# Fitting a minibinder to a tetratricopeptide repeat protein, swap by swap

The residue to notice first at this site is a phenylalanine, a flat aromatic ring on a surface built almost entirely from helices. The target is a tetratricopeptide repeat protein from Bacillaceae, and the binder is a 71-residue minibinder. Structures and outcomes alike are computed here, not measured, so every binding effect below is a prediction.

Target sequence: MDYLPKEEHKKYRFAINNNLGNCFEFQGKYLEAVNYYIEATKYLTYQDPNNAILNLIRCYYTLGDFSNAKKWIQKARSNDSGMIPEKFDIQYKVFETIMADNLTVECMIDIQKLSIDYFLSMNDWMLTAYYSKLFASLYESNNLYKQANSMYKLALQIRNENIQGKNEE

Starting binder: DDDDDAALLAEFNRVIRELEDSDDADEAIRNQNEKFSSGAVSGFLPSPKSKRLFLSFLLRVVVVLIRKLRR

This is the structural model for those sequences.
Amino acid sequence: MDYLPKEEHKKYRFAINNNLGNCFEFQGKYLEAVNYYIEATKYLTYQDPNNAILNLIRCYYTLGDFSNAKKWIQKARSNDSGMIPEKFDIQYKVFETIMADNLTVECMIDIQKLSIDYFLSMNDWMLTAYYSKLFASLYESNNLYKQANSMYKLALQIRNENIQGKNEE
Amino acid sequence: DDDDDAALLAEFNRVIRELEDSDDADEAIRNQNEKFSSGAVSGFLPSPKSKRLFLSFLLRVVVVLIRKLRR
Repeated sequence: MDYLPKEEHKKYRFAINNNLGNCFEFQGKYLEAVNYYIEATKYLTYQDPNNAILNLIRCYYTLGDFSNAKKWIQKARSNDSGMIPEKFDIQYKVFETIMADNLTVECMIDIQKLSIDYFLSMNDWMLTAYYSKLFASLYESNNLYKQANSMYKLALQIRNENIQGKNEE
Repeated sequence: DDDDDAALLAEFNRVIRELEDSDDADEAIRNQNEKFSSGAVSGFLPSPKSKRLFLSFLLRVVVVLIRKLRR
């Protein structure tokens, strides 16, 4: 039995589809995840759109579908009246930079430092761990093994709250 | 490892209780979405057991949300 969507029901429909997308993404089923994340975007009127859009960008990037990832970045920037919270703007800049046709090693290092330093300063350990692994993989594919190793070490340290919870380290 | 999994399970159970007990779950839904819907979750959960616990948690959240939608 389906109800006609009402404003107060849109929050539940968004959360249901977003969580189902998370389930498929977590299992590495990115095409399925995209379908649920797209369905969730139909119910954004009461939710900050940036998390929903980043879910899609992340999945499309992982699938190698840069065309769709770039489209969703552009949608995020055109839907905002110019006030994207810094936490999300930095993430868009990461994907814009690493998907650029003219990506240089210097640009790669600059955006990695900008993003990782920001997430660390905000004690955002989940985003630090994710982007550390993202940059580690990117560095590795570009034969920047010292930088890749540094990023993998950071991701492992975050897991046990070594940065956040240790007195001695 | 097992201590980290127990802490995760306790936090997941706390979030589920908040969702179940709230008549107006807007803040709980928003907070759950912001905390657990980011791409960082896969980078944060290193063990196969913690991954299964998280997947179970997400499905439990879906069940609770469906029940609230049908009210």

That phenylalanine is the target's Phe26. In the starting model, the binder's Leu45, Lys51 and Phe54 all touch it. Around it, the target offers asparagines (Asn18, Asn19, Asn22), an oily patch with Met126 and Tyr130, and positive charges at Lys11, Arg58, Lys133 and Arg159. Each round below tests its swaps together on the parent sequence, meaning the best design so far.

## 1. Positions 33 and 39

The swaps are asparagine 33 to glutamine, in helix 2, and glycine 39 to proline, in the loop after it. In this variant, recognition of the target is predicted to be better, so both swaps carry forward. Asn33 only grazes the target's asparagines, while Gln33 hydrogen-bonds to Asn18 and Asn19 and rests on Ala15. Gly39 brushes the target's Arg58; Pro39 makes firm contact with Arg58 and Glu25. Both new side chains are larger, which probably helps them reach, but the round can't divide the credit.

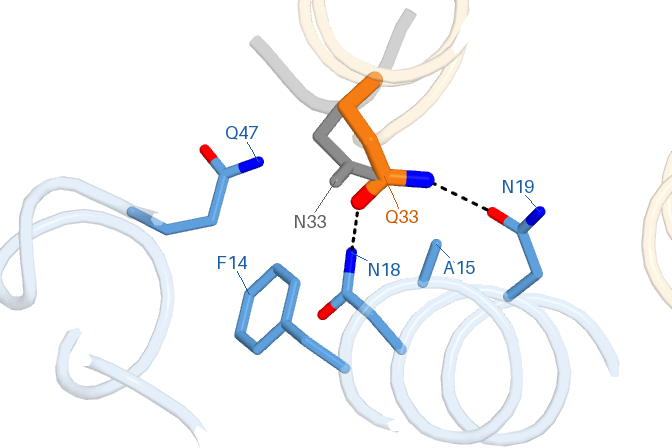
Asparagine 33 to glutamine, old side chain gray and new one orange, near the target's Phe14, Ala15, Asn18, Asn19 and Gln47 in blue. Only one of the repeated predictions is pictured each time, with dashes for its possible hydrogen bonds; the discussion ignores those that don't recur across predictions.

## 2. Positions 38 and 71

The swaps are serine 38 to glycine, in the loop, and arginine 71 to glutamate, at the C-terminus. Predicted verdict: neutral, and the parent sequence stays. Ser38 has no lasting contact with the target, and Gly38 manages only glancing ones with Asn22, Asn55 and Arg58. Arg71 grazes the target's Leu4, and Glu71 touches nothing. Neither position has much contact to lose, which fits the flat result.

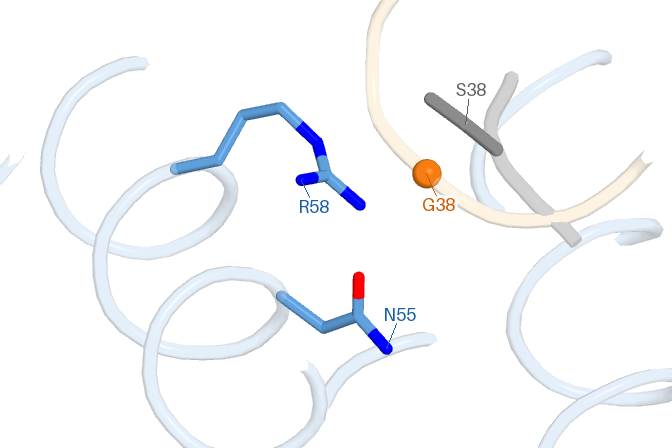
Serine 38 to glycine, with the target's Asn55 and Arg58.

## 3. Positions 43, 51 and 71

The swaps are glycine 43 to phenylalanine, in the loop, lysine 51 to arginine, in helix 3, and arginine 71 to glutamate again. With all three adopted, the target is expected to be held more tightly, and they join the parent sequence. Gly43 merely brushes the target's Lys133. Phe43 lies against Ala129, Lys133, Ala155, Leu156 and Arg159, and its backbone hydrogen-bonds to Arg159. Arg51 keeps the contact Lys51 had with Phe26, and Glu71 again touches nothing. The big new contact at 43 is the likeliest source of the gain, though no variant isolates it.

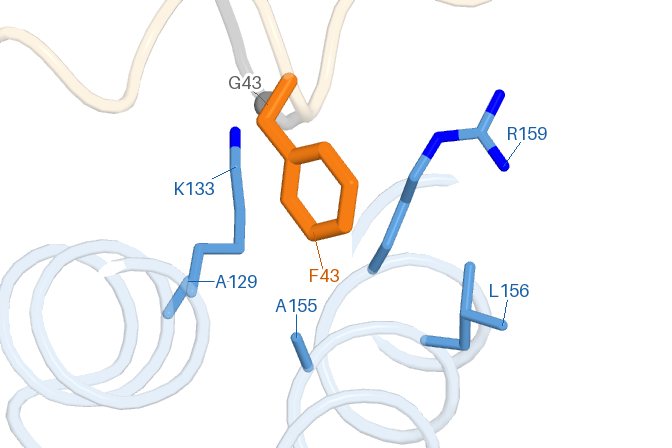
Glycine 43 to phenylalanine, with the target's Ala129, Lys133, Ala155, Leu156 and Arg159.

## 4. Positions 39 and 51

The swaps are proline 39 to glycine and arginine 51 to lysine, both returning to the starting residues. Benchmarked against the parent sequence, this variant is predicted to rank lower, and it is dropped. Pro39 sits against the target's Arg58 and Tyr130; Gly39 only skims them. Lys51 still reaches Phe26. Glycine has no side chain to fill the space, a plausible reason for the loss.

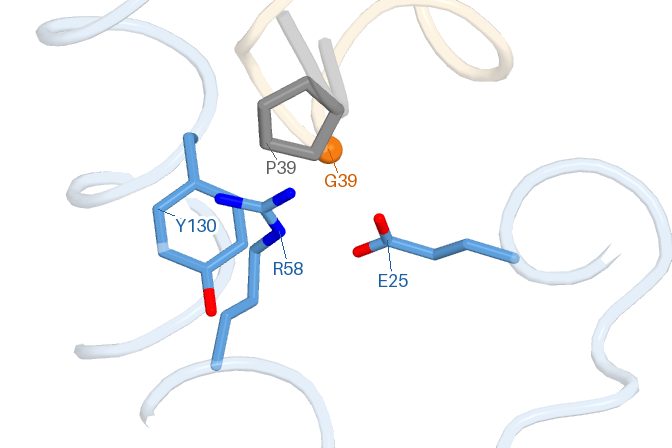
Proline 39 to glycine, with the target's Glu25, Arg58 and Tyr130.

## 5. Positions 32, 39 and 43

The swaps are glutamine 32 to arginine, in helix 2, proline 39 to glycine, and phenylalanine 43 to alanine. Together they are predicted to impair binding, and the parent sequence stays. Arg32 keeps Gln32's hydrogen bond to the target's Asn19 and adds one to Asn22. Gly39 again loses its firm hold on Arg58 and Tyr130. Ala43 keeps Ala129 and Lys133 but gives up Ala155, Leu156 and Arg159. The lost bulk in the loop may outweigh the extra hydrogen bond.

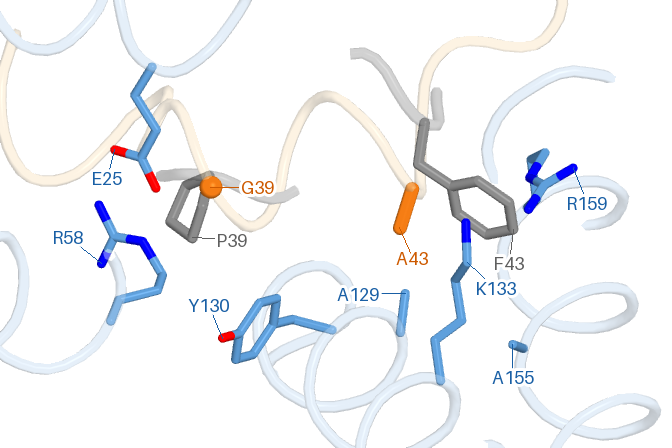
Phenylalanine 43 to alanine and proline 39 to glycine, with the target's Glu25, Arg58, Ala129, Tyr130, Lys133, Ala155 and Arg159.

## 6. Positions 32 and 39

The swaps are glutamine 32 to isoleucine and proline 39 to serine. In this variant, recognition of the target is predicted to be poorer, and it goes no further. Gln32's hydrogen bond to the target's Asn19 shrinks to a light touch from Ile32, whose side chain cannot hydrogen-bond. Ser39 still contacts Arg58 and Tyr130, as Pro39 does. The mismatch between an oily side chain and an asparagine may contribute.

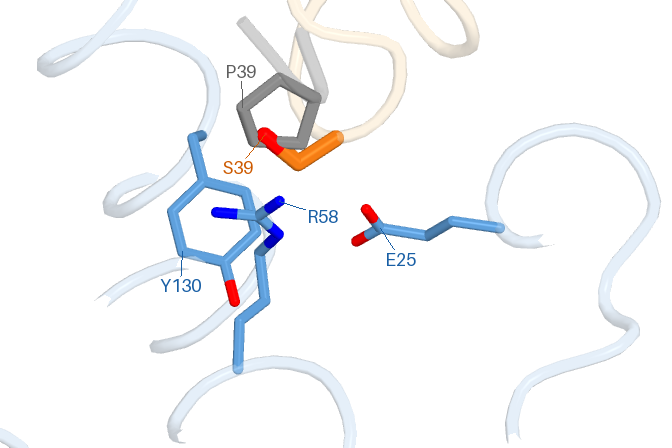
Proline 39 to serine, with the target's Glu25, Arg58 and Tyr130.

## 7. Positions 65 and 68

The swaps are leucine 65 to serine and lysine 68 to arginine, both in helix 3. Predicted verdict: loss, with the parent sequence unchanged. Leu65 covers the target's Tyr12, Ala15 and Ile16; Ser65 keeps Tyr12 and Ile16 but loses Ala15. Arg68 stays on Tyr12, just as Lys68 does. Serine is smaller and more polar than leucine, which probably suits this oily patch less well.

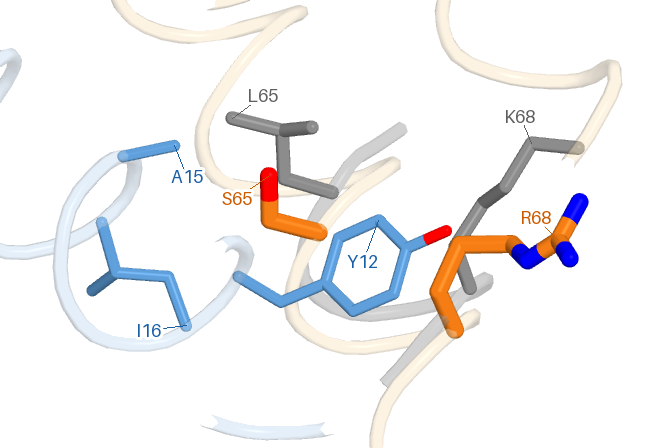
Leucine 65 to serine and lysine 68 to arginine, with the target's Tyr12, Ala15 and Ile16.

## 8. Positions 37, 38 and 70

The swaps are serine 37 to glycine, at the end of helix 2, serine 38 to glycine, in the loop, and arginine 70 to leucine, in helix 3. With them adopted, the target is expected to be held more tightly, so all three carry forward. Ser37 gives up hydrogen bonds to the target's Asn18 and Asn22, and Ser38's contact with Met126 fades to a graze. Position 70 has no lasting contact either way. Elsewhere, Gln33 gains a hydrogen bond to Asn22, Pro39 reaches Leu127 and Val41 reaches Phe26. The contacts don't clearly explain the gain.

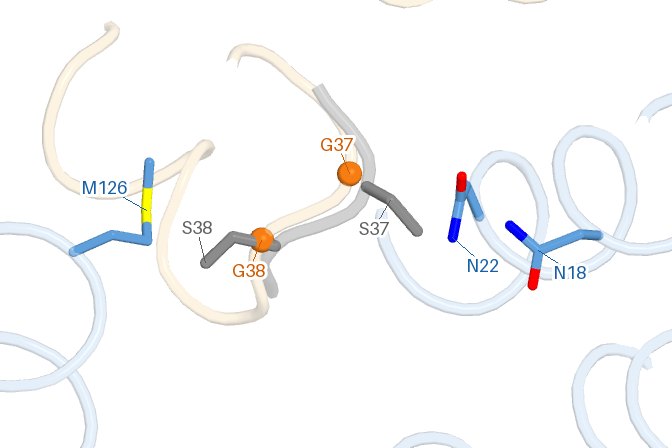
Serines 37 and 38 to glycine, with the target's Asn18, Asn22 and Met126.

## 9. Positions 25, 46 and 54

The swaps are alanine 25 to proline, in helix 2, proline 46 to aspartate, in the loop, and phenylalanine 54 to valine, in helix 3. Benchmarked against the parent sequence, this variant is predicted to rank far lower, and it is dropped. The binder's modelled position shifts. Residue 25 moves from the target's Tyr12 to Lys11, and Asp46 forms salt bridges with Lys133 and Arg159 where Pro46 only grazes Ile163. Val54 still touches Phe26, but it is smaller and not aromatic, which may weaken that contact.

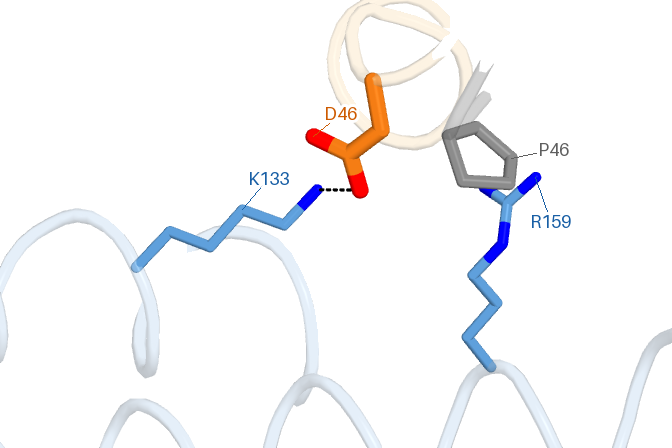
Proline 46 to aspartate, the old binder laid onto the new pose, with the target's Lys133 and Arg159.

## 10. Positions 33, 43 and 69

The swaps are glutamine 33 to asparagine, phenylalanine 43 to tryptophan, and leucine 69 to glutamate, in helix 3. Together they are predicted to impair binding, and the parent sequence stays. Asn33 loses the hydrogen bonds to the target's Asn18 and Asn22. Trp43 drops Ala129 but keeps its other neighbours and adds hydrogen bonds to Ala155 and Arg159. Glu69 gains a salt bridge with Arg13 and loses Ile16. The shorter reach at 33 is one plausible cost.

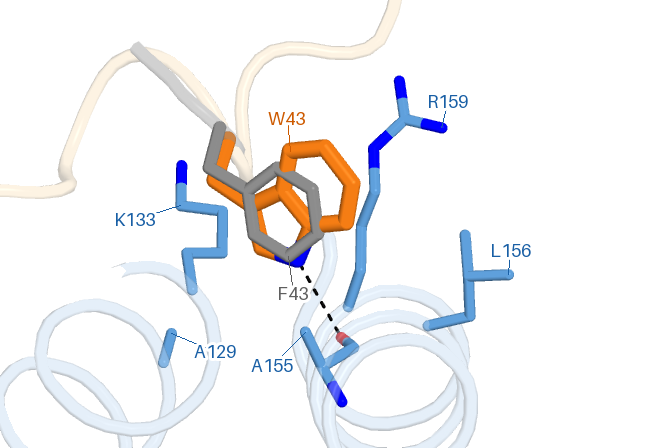
Phenylalanine 43 to tryptophan, with the target's Ala129, Lys133, Ala155, Leu156 and Arg159.

## 11. Positions 40 and 54

The swaps are alanine 40 to asparagine, in the loop, and phenylalanine 54 to valine. In this variant, recognition of the target is predicted to be much poorer, and it is set aside. Ala40 rests on the target's Tyr130, while Asn40 just grazes it. Val54 keeps its contact with Phe26. Asparagine's polarity may suit the tyrosine ring less well, but the two swaps can't be separated.

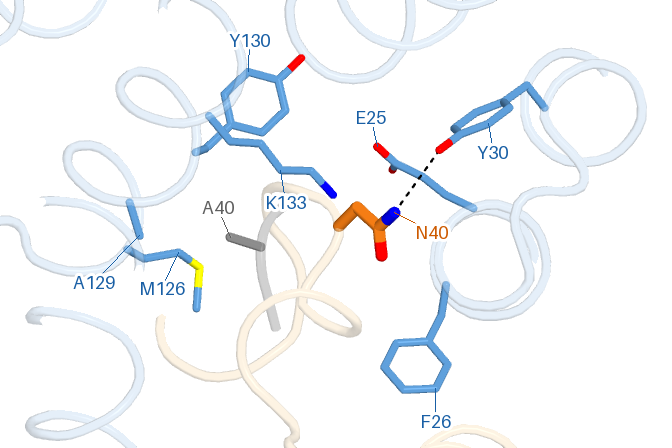
Alanine 40 to asparagine, with the target's Glu25, Phe26, Tyr30, Met126, Ala129, Tyr130 and Lys133.

## 12. Positions 40, 43 and 44

The swaps are alanine 40 to asparagine, phenylalanine 43 to leucine, and phenylalanine 44 to tyrosine, all in the loop. Predicted verdict: a large loss, and the parent sequence stays. Asn40 loses the target's Tyr130 altogether. Leu43 keeps only Ala129 of Phe43's five neighbours. Tyr44 keeps Met126 but gives up Ala129, Ile158, Arg159 and Asn162. Tyrosine's added polar group may fit poorly in Phe44's mostly oily surroundings.

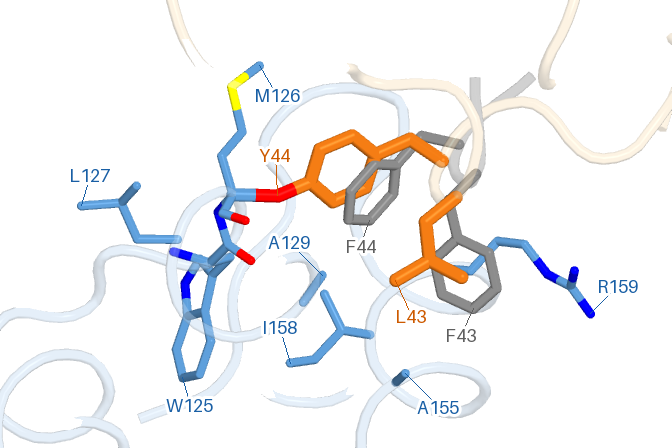
Phenylalanine 44 to tyrosine and phenylalanine 43 to leucine, with the target's Trp125, Met126, Leu127, Ala129, Ala155, Ile158 and Arg159.

## 13. Positions 35 and 54

The swaps are lysine 35 to arginine, in helix 2, and phenylalanine 54 to valine. With both adopted, the target is expected to be held far more weakly, so neither is kept. Residue 35 only skims the target's Met126 before and after, and its positive charge is unchanged. Val54 again still touches Phe26. That makes the loss of the aromatic ring at 54 the likelier cause.

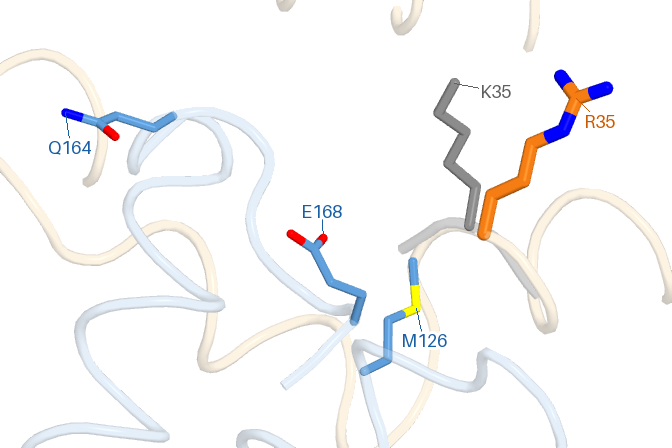
Lysine 35 to arginine, with the target's Met126, Gln164 and Glu168.

## 14. Positions 37, 51 and 69

The swaps are glycine 37 to glutamine, arginine 51 to glutamate, and leucine 69 to glutamate. Benchmarked against the parent sequence, this variant is predicted to rank lower, and it is dropped. Gln37 gains hydrogen bonds to the target's Asn18 and Asn22, but Gln33 loses its own to the same pair. Glu51 still touches Phe26. Glu69 gains a salt bridge with Arg13 and hydrogen bonds to the backbone of Lys10 and Tyr12, while losing contact with Tyr12's side chain, Arg13's side chain and Ile16 as a packing surface. Polar gains may not repay that lost oily contact.

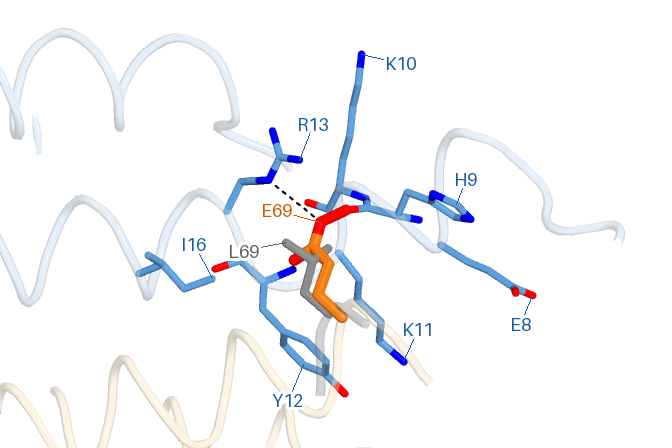
Leucine 69 to glutamate, with the target's Glu8, His9, Lys10, Lys11, Tyr12, Arg13 and Ile16.

## 15. Positions 39, 43 and 51

The swaps are proline 39 to glycine, phenylalanine 43 to glycine, and arginine 51 to lysine. Together they are predicted to impair binding badly, and the parent sequence stays. Gly39 loses the target's Leu127 and Tyr130 and only grazes Arg58. Gly43 loses all of Phe43's side-chain contacts, leaving a backbone hydrogen bond to Lys133. Lys51 keeps Phe26. Removing two side chains from the loop is the probable cause.

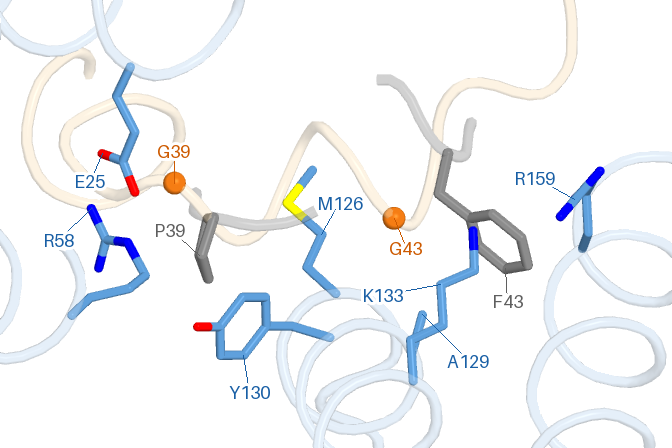
Phenylalanine 43 and proline 39 to glycine, with the target's Glu25, Arg58, Met126, Ala129, Tyr130, Lys133 and Arg159.

## 16. Positions 16 and 46

The swaps are isoleucine 16 to valine, in helix 1, and proline 46 to aspartate, in the loop. In this variant, recognition of the target is predicted to be intact but no better, so the parent sequence stays. Residue 16 has no lasting contact with the target in either form. Pro46 grazes Ile163, whereas Asp46 forms a salt bridge with Arg159. The charges match, yet the contacts don't show why this brings no gain.

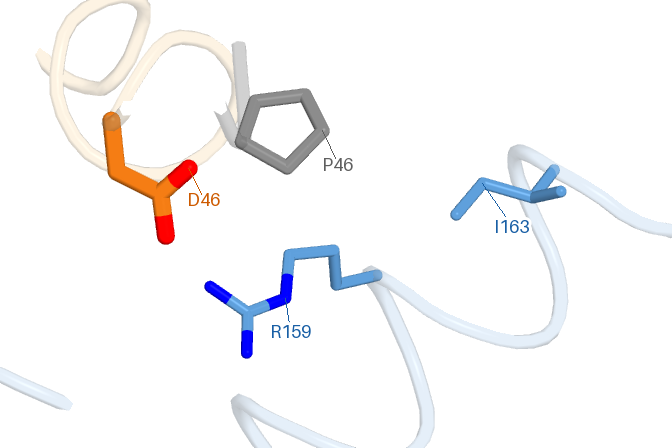
Proline 46 to aspartate, with the target's Arg159 and Ile163.

## What this target wants from a binder

The best design is the parent sequence set in round 8, predicted to bind far better than the start.

Final binder: DDDDDAALLAEFNRVIRELEDSDDADEAIRNQQEKFGGPAVSFFLPSPKSRRLFLSFLLRVVVVLIRKLLE

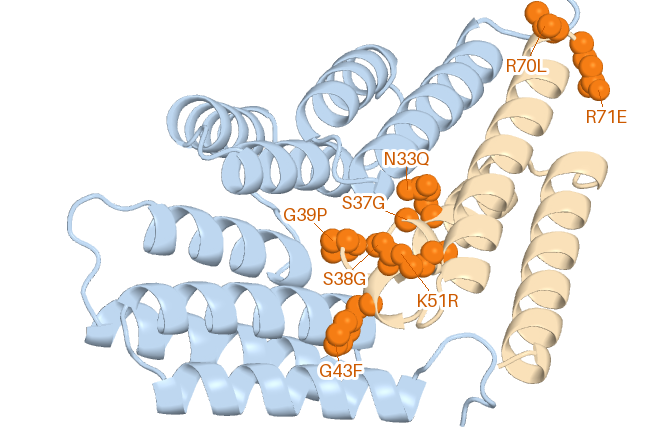
The whole final complex, target pale blue and binder pale orange, with side chains that differ from the start as orange spheres.

The predictions favor a loop that fills space. Position 43 wants a large aromatic: alanine, leucine and glycine all shed contacts in losing rounds, while tryptophan keeps most of them and stays an open question. Proline looks best at 39, since glycine and serine appear only in losing rounds once it is in place. Small, apolar alanine suits 40, and phenylalanine suits 44, though tyrosine there is tested only alongside other swaps.

In helix 3, keep phenylalanine at 54, facing Phe26; valine appears in three rounds, all large losses. Keep leucine at 65 and 69, over Tyr12 and Ile16. In helix 2, glutamines at 32 and 33 suit the target's asparagines, and Asp26 pairs with Lys11, though that residue is never tested.

Avoid trading oily contact for polar bonds, and don't count on an added salt bridge: aspartate at 46 makes one without a predicted gain. Most swaps come in groups, so treat these as leanings, not proofs.